Client: The target is a TF-B3 domain-containing protein from Gossypium: MVRFSVDEVHEKKLTVTCTESSNPFEELPEGEGRLEAECGHIGSFKLKYSKFGNRMVFSGNDWRKFRNQVVAGGTIHIERLSKTKFGFEVQT

The starting minibinder is: SFLREMREARREFRELFRSMGASESDLSIVSFVTESRFYRNASTMSREELYASIYNGALFLISDD

A model of the two together, with the target as the first chain:
């Protein structure tokens, strides 16, 4: 899994930055798209994203349970599971 | 200059989306898309193409579906 720093947390928005040299989103094109997220105890949910280099903005209403566990300045871990499916994990 | 143009566009898009009912959280997304498009595409798109790309990208992210 790859470490991301949490830059901003808002009601419908999460901004993160990849802090490692290997970025699980590297093969995604720049700009906007959709992906599927999976978080163990929460299950699967869809996100909209905007990608700019090593920064990502995630948006949507379906991820609120995950977002509620995340704080600005904190860390999340992300791994690529398939072309458009990604595992998310909060580090406490 | 590039930075002045980017900041002006960011202000204009924020004002546009605010007039359409966007929340402060949505406006943060609009700012992100505006800035990233300027850094990524300002040298490869016409002004019209760039602004359309910003508008469509921001709208995609803030819309419910």
């Amino acid at each position: 899994m790859v470490r991301f720093s949490v830059d901003e947390v808002h009601e419908k928005k999460l901004t993160v930055t990849c802090t490692e040299s290997s970025n699980p989103f590297e093969e995604l094109p720049e700009g906007e798209g959709r992906l599927e997220a999976e978080c163990g105890h929460i299950g699967s949910f869809k996100l909209k994203y905007s990608k700019f280099g090593n920064r990502m903005v995630f948006s949507g209403n379906d991820w609120r349970k995950f977002r509620n566990q995340v704080v600005a300045g904190g860390t999340i871990h992300i791994e690529r599971l398939s072309k458009t499916k990604f595992g998310f994990e909060v580090q406490t | 200059s590039f930075l002045r143009e980017m900041r002006e566009a960011r202000r204009e898009f924020r004002e546009l989306f605010r007039s359409m009912g966007a929340s402060e959280s949505d406006l943060s997304i609009v700012s992100f898309v505006t800035e990233s498009r300027f850094y990524r595409n300002a040298s490869t798109m016409s002004r019209e193409e760039l602004y359309a790309s910003i508008y469509n990208g921001a709208l995609f992210l803030i819309s419910d579906d």

Consultant: Every structure and outcome here is computed, and none is measured.

Client: In the binder's second and third helices, what do serine 36 to glycine and leucine 61 to methionine do to the predicted strength of the complex? Ser36 rests on target Phe52. Leu61 contacts Glu32, Lys48, Tyr49 and Ser50, and its backbone hydrogen-bonds to Ser59.

Consultant: They strengthen it, making this the template, our best design so far. Gly36 only grazes Phe52, while Met61 keeps leucine's contacts and adds target Val57. Binder Asp26 gains a salt bridge to Lys12, though two hydrogen bonds disappear elsewhere. Flexible methionine may fit the surface better, but neither swap is isolated.

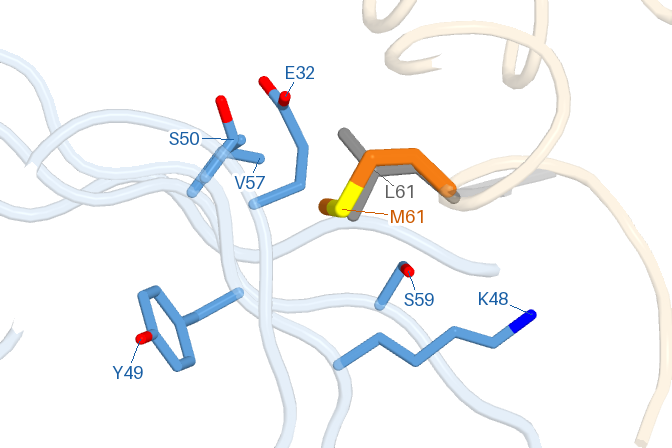
Leucine 61 to methionine near target Glu32, Lys48 and Val57, with the old side chain gray, the new orange and target residues blue. Here and below, any dashes link polar atoms that lie close in one sampled model; some don't hold up in repeat predictions, and the text doesn't count them.

Client: How is the design with isoleucine 29 to valine, arginine 37 to aspartate and isoleucine 62 to tyrosine predicted to fare? Ile29 lies against target Lys13, Arg37 pairs with Glu32 and touches Phe52, and Ile62 brushes Lys12.

Consultant: It fares better and becomes the template. Val29 touches both Lys13 and Val57, while Asp37 and Tyr62 make no lasting contact. Binder Asp26 switches to Lys13, Ser28 lets go of that lysine, and Arg40 hydrogen-bonds to target Lys51's backbone. These adjustments may outweigh the lost salt bridge.

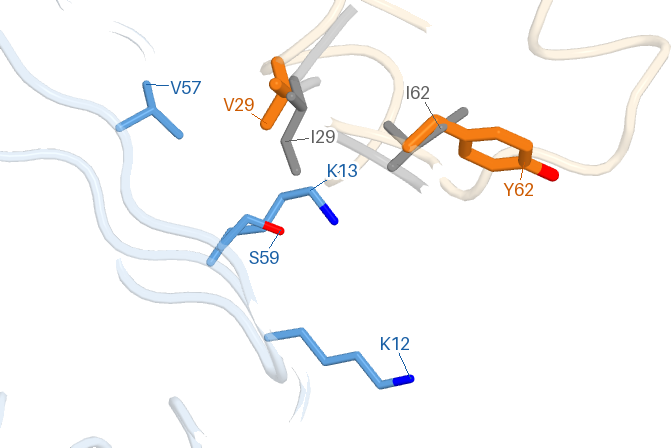
Isoleucine 29 to valine and isoleucine 62 to tyrosine, with target Lys12, Lys13 and Val57.

Client: Is phenylalanine 60 to methionine, with serine 63 to isoleucine, predicted to bind more strongly? Phe60, in the third helix, covers target Glu32, Gly33, Arg34 and Lys48. Both it and Ser63, in the tail, make backbone hydrogen bonds with Lys48.

Consultant: No, it appears to bind far more weakly, with no reliable placement on the target. Methionine may be a poor substitute for a flat ring, though Ile63 could also disturb the tail.

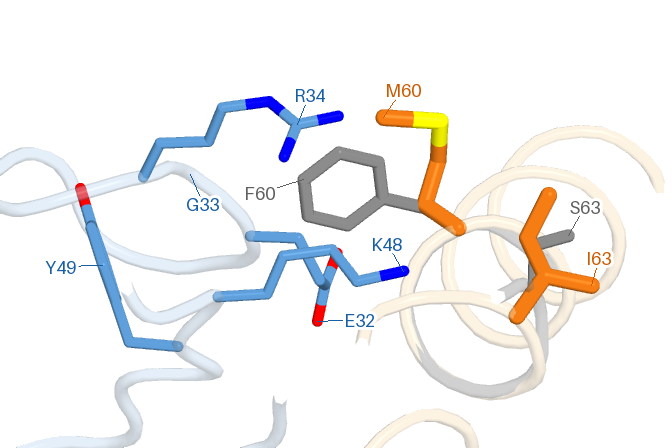
Phenylalanine 60 to methionine and serine 63 to isoleucine, overlaid on the template's pose near target Arg34 and Lys48.

Client: Do phenylalanine 32 to valine and aspartate 65 to asparagine give better predicted affinity? Binder Phe32, in the second helix, contacts target Ser50, Phe52, Arg55, Met56 and Val57. Terminal Asp65 forms salt bridges with Arg34 and Lys48.

Consultant: No, much poorer affinity, and the binding position is uncertain. Valine is probably too small to span that patch, and asparagine lacks the side-chain charge. Either could be responsible.

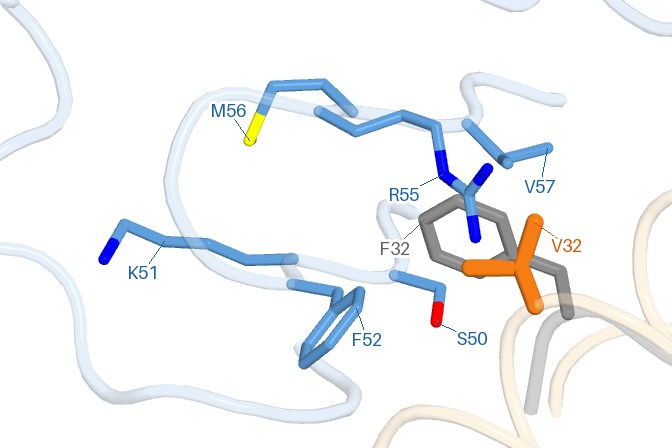
Phenylalanine 32 to valine beside target Ser50, Phe52 and Val57.

Client: What is the expected affinity change for serine 25 to glycine with serine 28 to methionine? In the second helix, Ser25 touches target His10 and Ser28 hydrogen-bonds to Glu8.

Consultant: An increase, so this becomes the template. Gly25 skims His10 and Lys13, Met28 settles against Val57, and binder Glu35 now meets Phe52. Burying nonpolar surface may be worth more than serine's hydrogen bond, although the swaps can't be separated. The gain comes despite binder Asp37 sitting near the like-charged target Glu32.

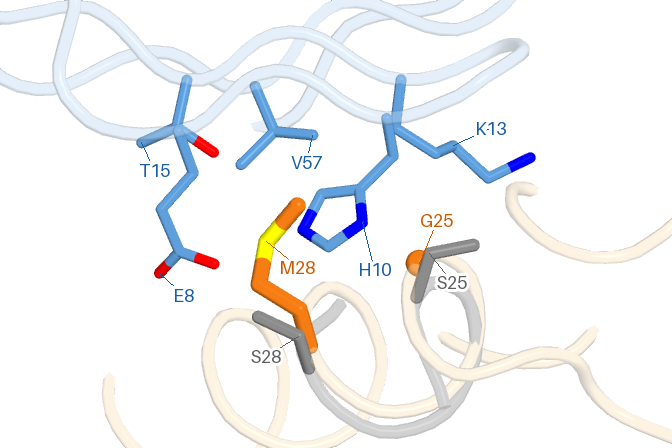
Serine 28 to methionine and serine 25 to glycine, with target Glu8, His10 and Val57.

Client: Estimate whether glutamate 35 to phenylalanine, with phenylalanine 60 to arginine, improves, impairs or maintains binding. Glu35 touches target Phe52 and pairs with Arg55; Phe60 covers the patch around Gly33.

Consultant: It likely impairs binding severely, and no convincing complex emerges. Phe35 cannot form the salt bridge, and Arg60 would bring positive charge toward target Arg34 and Lys48.

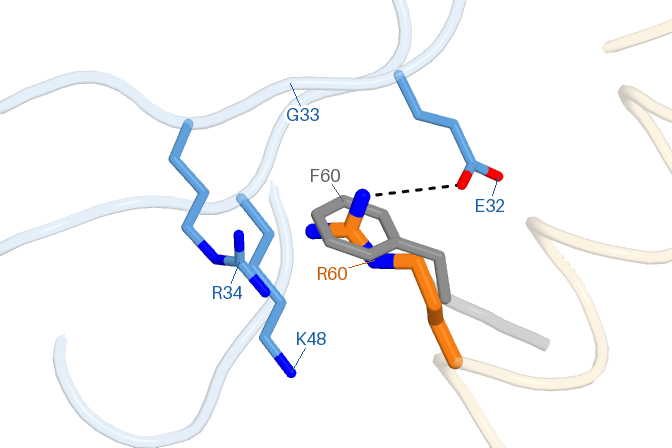
Phenylalanine 60 to arginine near target Glu32, Arg34 and Lys48.

Client: What do glycine 25 to leucine and aspartate 65 to glutamine do to the modelled complex? Gly25 skims target His10 and Lys13, while Asp65 pairs with Arg34 and Lys48.

Consultant: They weaken it greatly, leaving its arrangement unresolved. Leucine may crowd the helix's approach, and glutamine, like asparagine, offers those positive residues no countercharge.

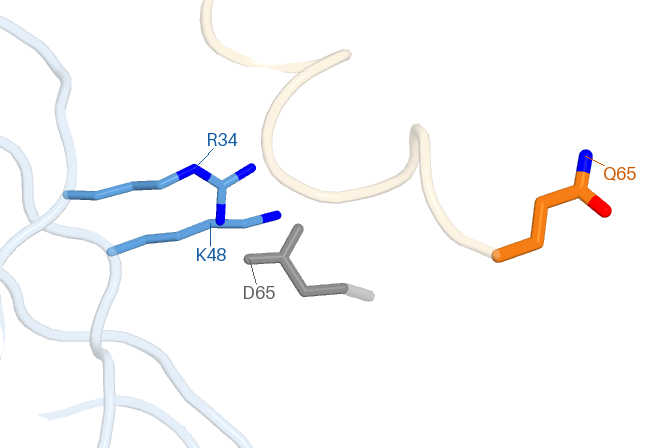
Aspartate 65 to glutamine, overlaid on the template's pose beside target Arg34 and Lys48.

Client: How is phenylalanine 60 to tyrosine, with aspartate 64 to leucine, expected to fare? Phe60 lies across target Glu32 to Arg34 and Lys48. The tail's Asp64 lightly touches Lys12, Lys48 and Asn61.

Consultant: It fares far worse, with no dependable fit. Tyrosine keeps the ring, but its hydroxyl may lack room. Alternatively, removing a negative charge near two target lysines could be costly.

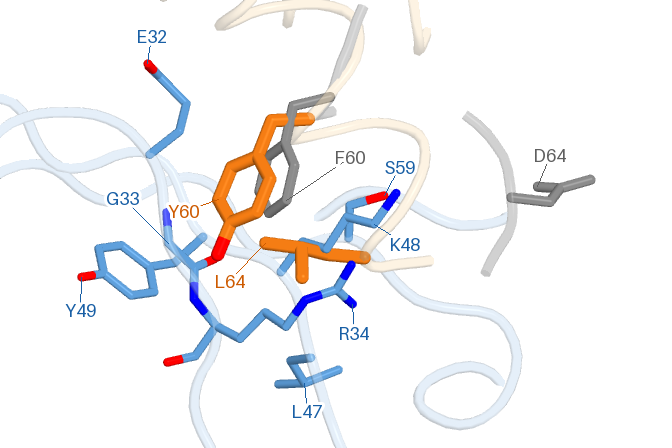
Phenylalanine 60 to tyrosine and aspartate 64 to leucine, overlaid on the template's pose near target Arg34 and Lys48.

Client: Are glutamate 24 to phenylalanine and aspartate 26 to glutamine, in the second helix, predicted to give stronger binding? Glu24 grazes target His10, and Asp26 pairs with Lys13.

Consultant: No, binding appears much weaker, and the binder's position is unclear. Losing two negative charges probably reduces attraction to this lysine-bearing edge, and Phe24 may leave a nonpolar ring exposed.

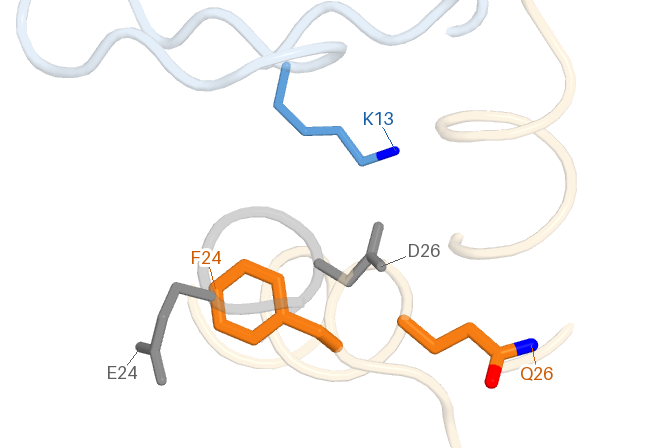
Aspartate 26 to glutamine and glutamate 24 to phenylalanine, overlaid on the template's pose near target Lys13.

Client: Do glutamate 35 to arginine and glycine 57 to glutamine give better computed affinity? Glu35 contacts target Phe52 and Arg55. Binder Gly57, in the third helix, just reaches Glu32.

Consultant: No, far poorer affinity, without a trustworthy binding mode. Arg35 would repel Arg55, and glutamine may not fit where glycine leaves space.

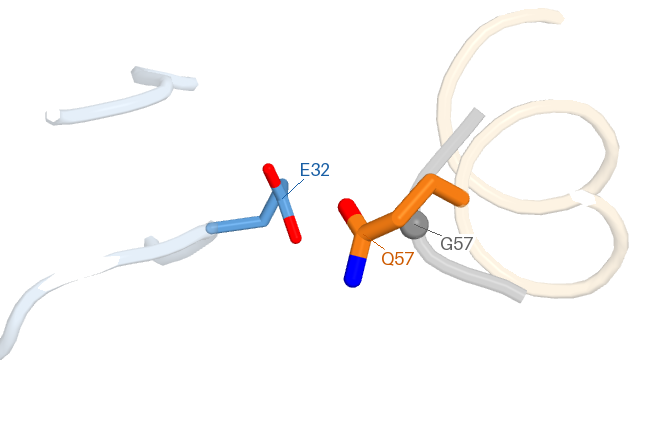
Glycine 57 to glutamine, overlaid on the template's pose beside target Glu32.

Client: What affinity change is expected from methionine 28 to valine, glycine 36 to tyrosine and phenylalanine 60 to serine? Met28 touches target Val57, Gly36 grazes Phe52, and Phe60 covers the Gly33 patch.

Consultant: A large decrease, with no clear docking position. Val28 and Ser60 would shrink two packing surfaces, while Tyr36 might collide with Phe52.

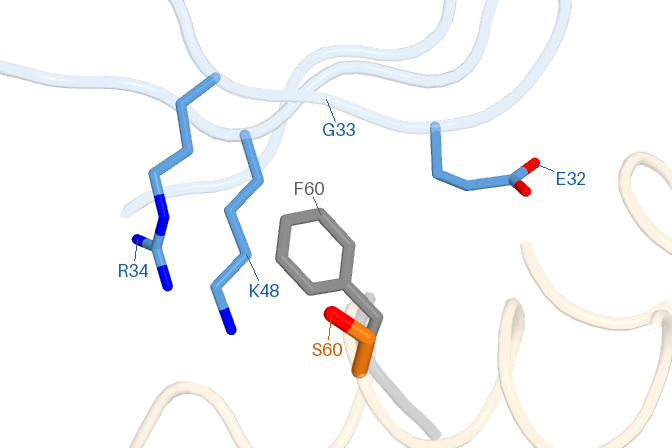
Phenylalanine 60 to serine, overlaid on the template's pose near target Gly33, Arg34 and Lys48.

Client: Estimate the effect on binding of aspartate 26 to tryptophan with valine 33 to tyrosine. Asp26 pairs with target Lys13, and Val33, in the second helix, rests on Glu32.

Consultant: They likely impair it sharply, leaving the interface undefined. Tryptophan, like glutamine, gives up the salt bridge, and tyrosine may be too bulky for valine's place.

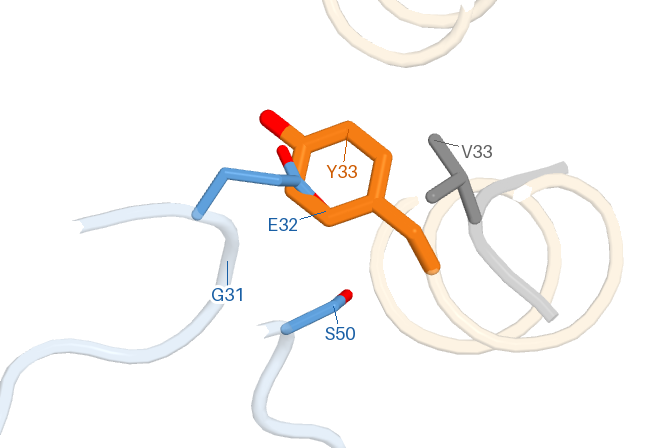
Valine 33 to tyrosine, overlaid on the template's pose near target Gly31, Glu32 and Ser50.

Client: What do glutamate 35 to arginine and methionine 61 to serine do to predicted binding? Glu35 pairs with target Arg55; Met61 now contacts Glu32, Lys48, Tyr49 and Ser50.

Consultant: They weaken it drastically, and no placement is credible. Serine would probably leave a gap where leucine and methionine both pack, but the charge reversal at 35 could suffice.

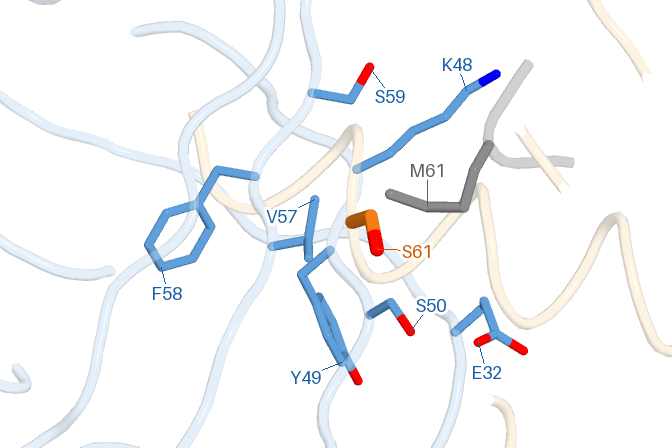
Methionine 61 to serine, overlaid on the template's pose near target Lys48, Tyr49 and Ser50.

Client: How is the design with glycine 36 to valine, phenylalanine 60 to glutamine and serine 63 to glutamate predicted to fare? Gly36 brushes target Phe52, Phe60 covers the Gly33 patch, and Ser63's backbone bonds with Lys48.

Consultant: Much worse, with the complex poorly defined. Glutamate might suit nearby Lys48, but any benefit could be swamped by losing the ring or crowding Phe52.

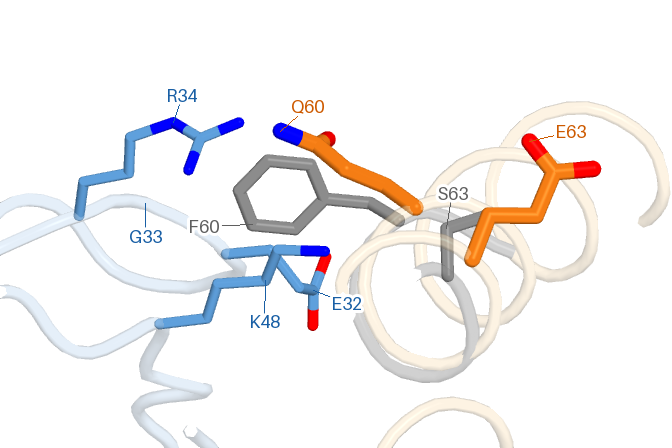
Phenylalanine 60 to glutamine and serine 63 to glutamate, overlaid on the template's pose near target Arg34 and Lys48.

Client: Is phenylalanine 60 to tyrosine, with aspartate 65 to arginine, predicted to bind more strongly? Both original residues contact target Arg34 and Lys48.

Consultant: No, it appears far weaker and finds no reliable position. Arg65 would turn attraction into repulsion, so tyrosine's own effect remains uncertain.

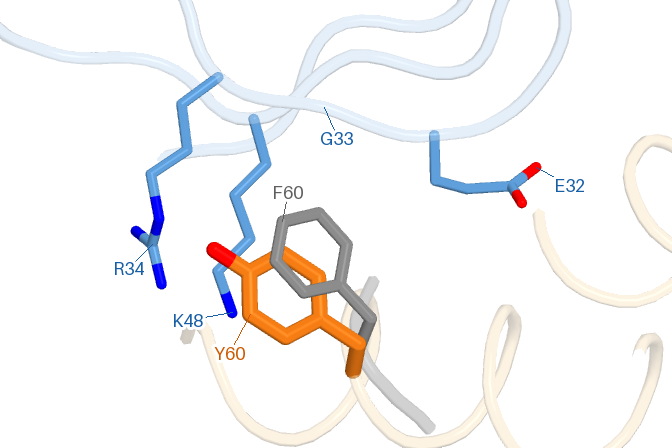
Phenylalanine 60 to tyrosine, overlaid on the template's pose near target Gly33, Arg34 and Lys48.

Client: Do valine 33 to alanine, phenylalanine 60 to arginine and aspartate 65 to asparagine give better predicted affinity? Val33 touches target Glu32, while Phe60 and Asp65 meet Arg34 and Lys48.

Consultant: No, much poorer affinity, with no settled arrangement. Alanine offers less packing, and the other swaps make the binder more positive opposite a positive patch, which probably compounds the loss.

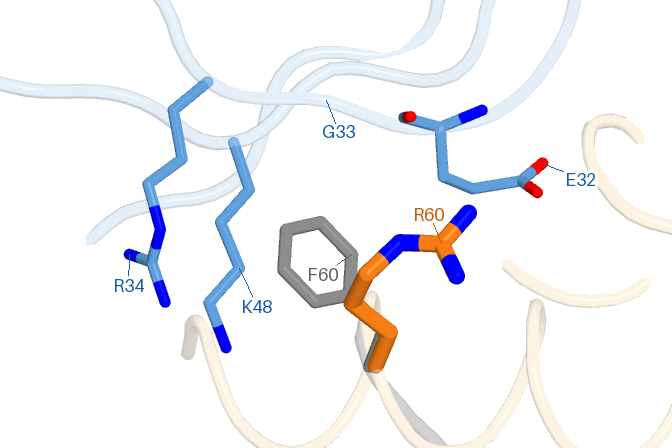
Phenylalanine 60 to arginine, overlaid on the template's pose near target Glu32, Arg34 and Lys48.

Client: Which design is best overall?

Consultant: The one carrying Gly25, Met28, Val29, Gly36, Asp37, Met61 and Tyr62. It has a confidently modelled interface and is predicted to bind far better than the start: SFLREMREARREFRELFRSMGASEGDLMVVSFVTEGDFYRNASTMSREELYASIYNGALFMYSDD

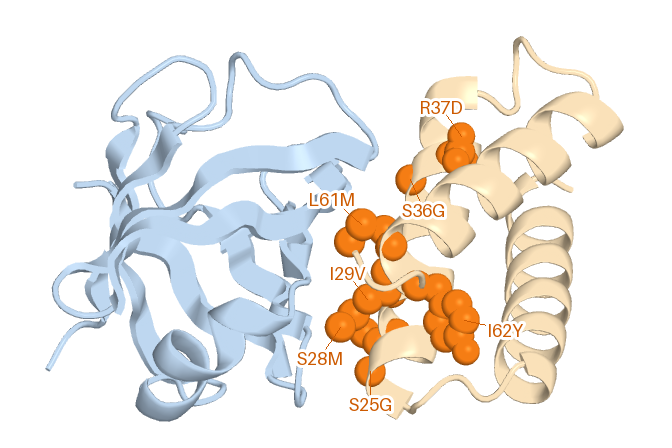
The final complex, with the target pale blue, the binder pale orange and changed side chains as orange spheres.

Client: What does this target want from a binder?

Consultant: The predictions favor nonpolar packing flanked by complementary charges. Binder Phe32 spreads over target Ser50, Phe52 and Arg55 to Val57, with Met28 and Val29 also meeting Val57 and Tyr39 touching Phe52. Phe60 covers the patch around target Gly33 and Lys48, while Met61 supplies a long nonpolar side chain against Lys48 to Ser50.

Around these, they favor acidic binder residues: Asp26 for target Lys13, Glu35 for Arg55, and Asp65 for Arg34 and Lys48. Binder Arg40 complements target Glu30.

They argue against replacing Phe32 or Phe60, shrinking Met61, removing those negative charges, or adding bulk at binder positions 25, 33, 36 and 57. Because swaps always come in groups, each position's importance remains an inference.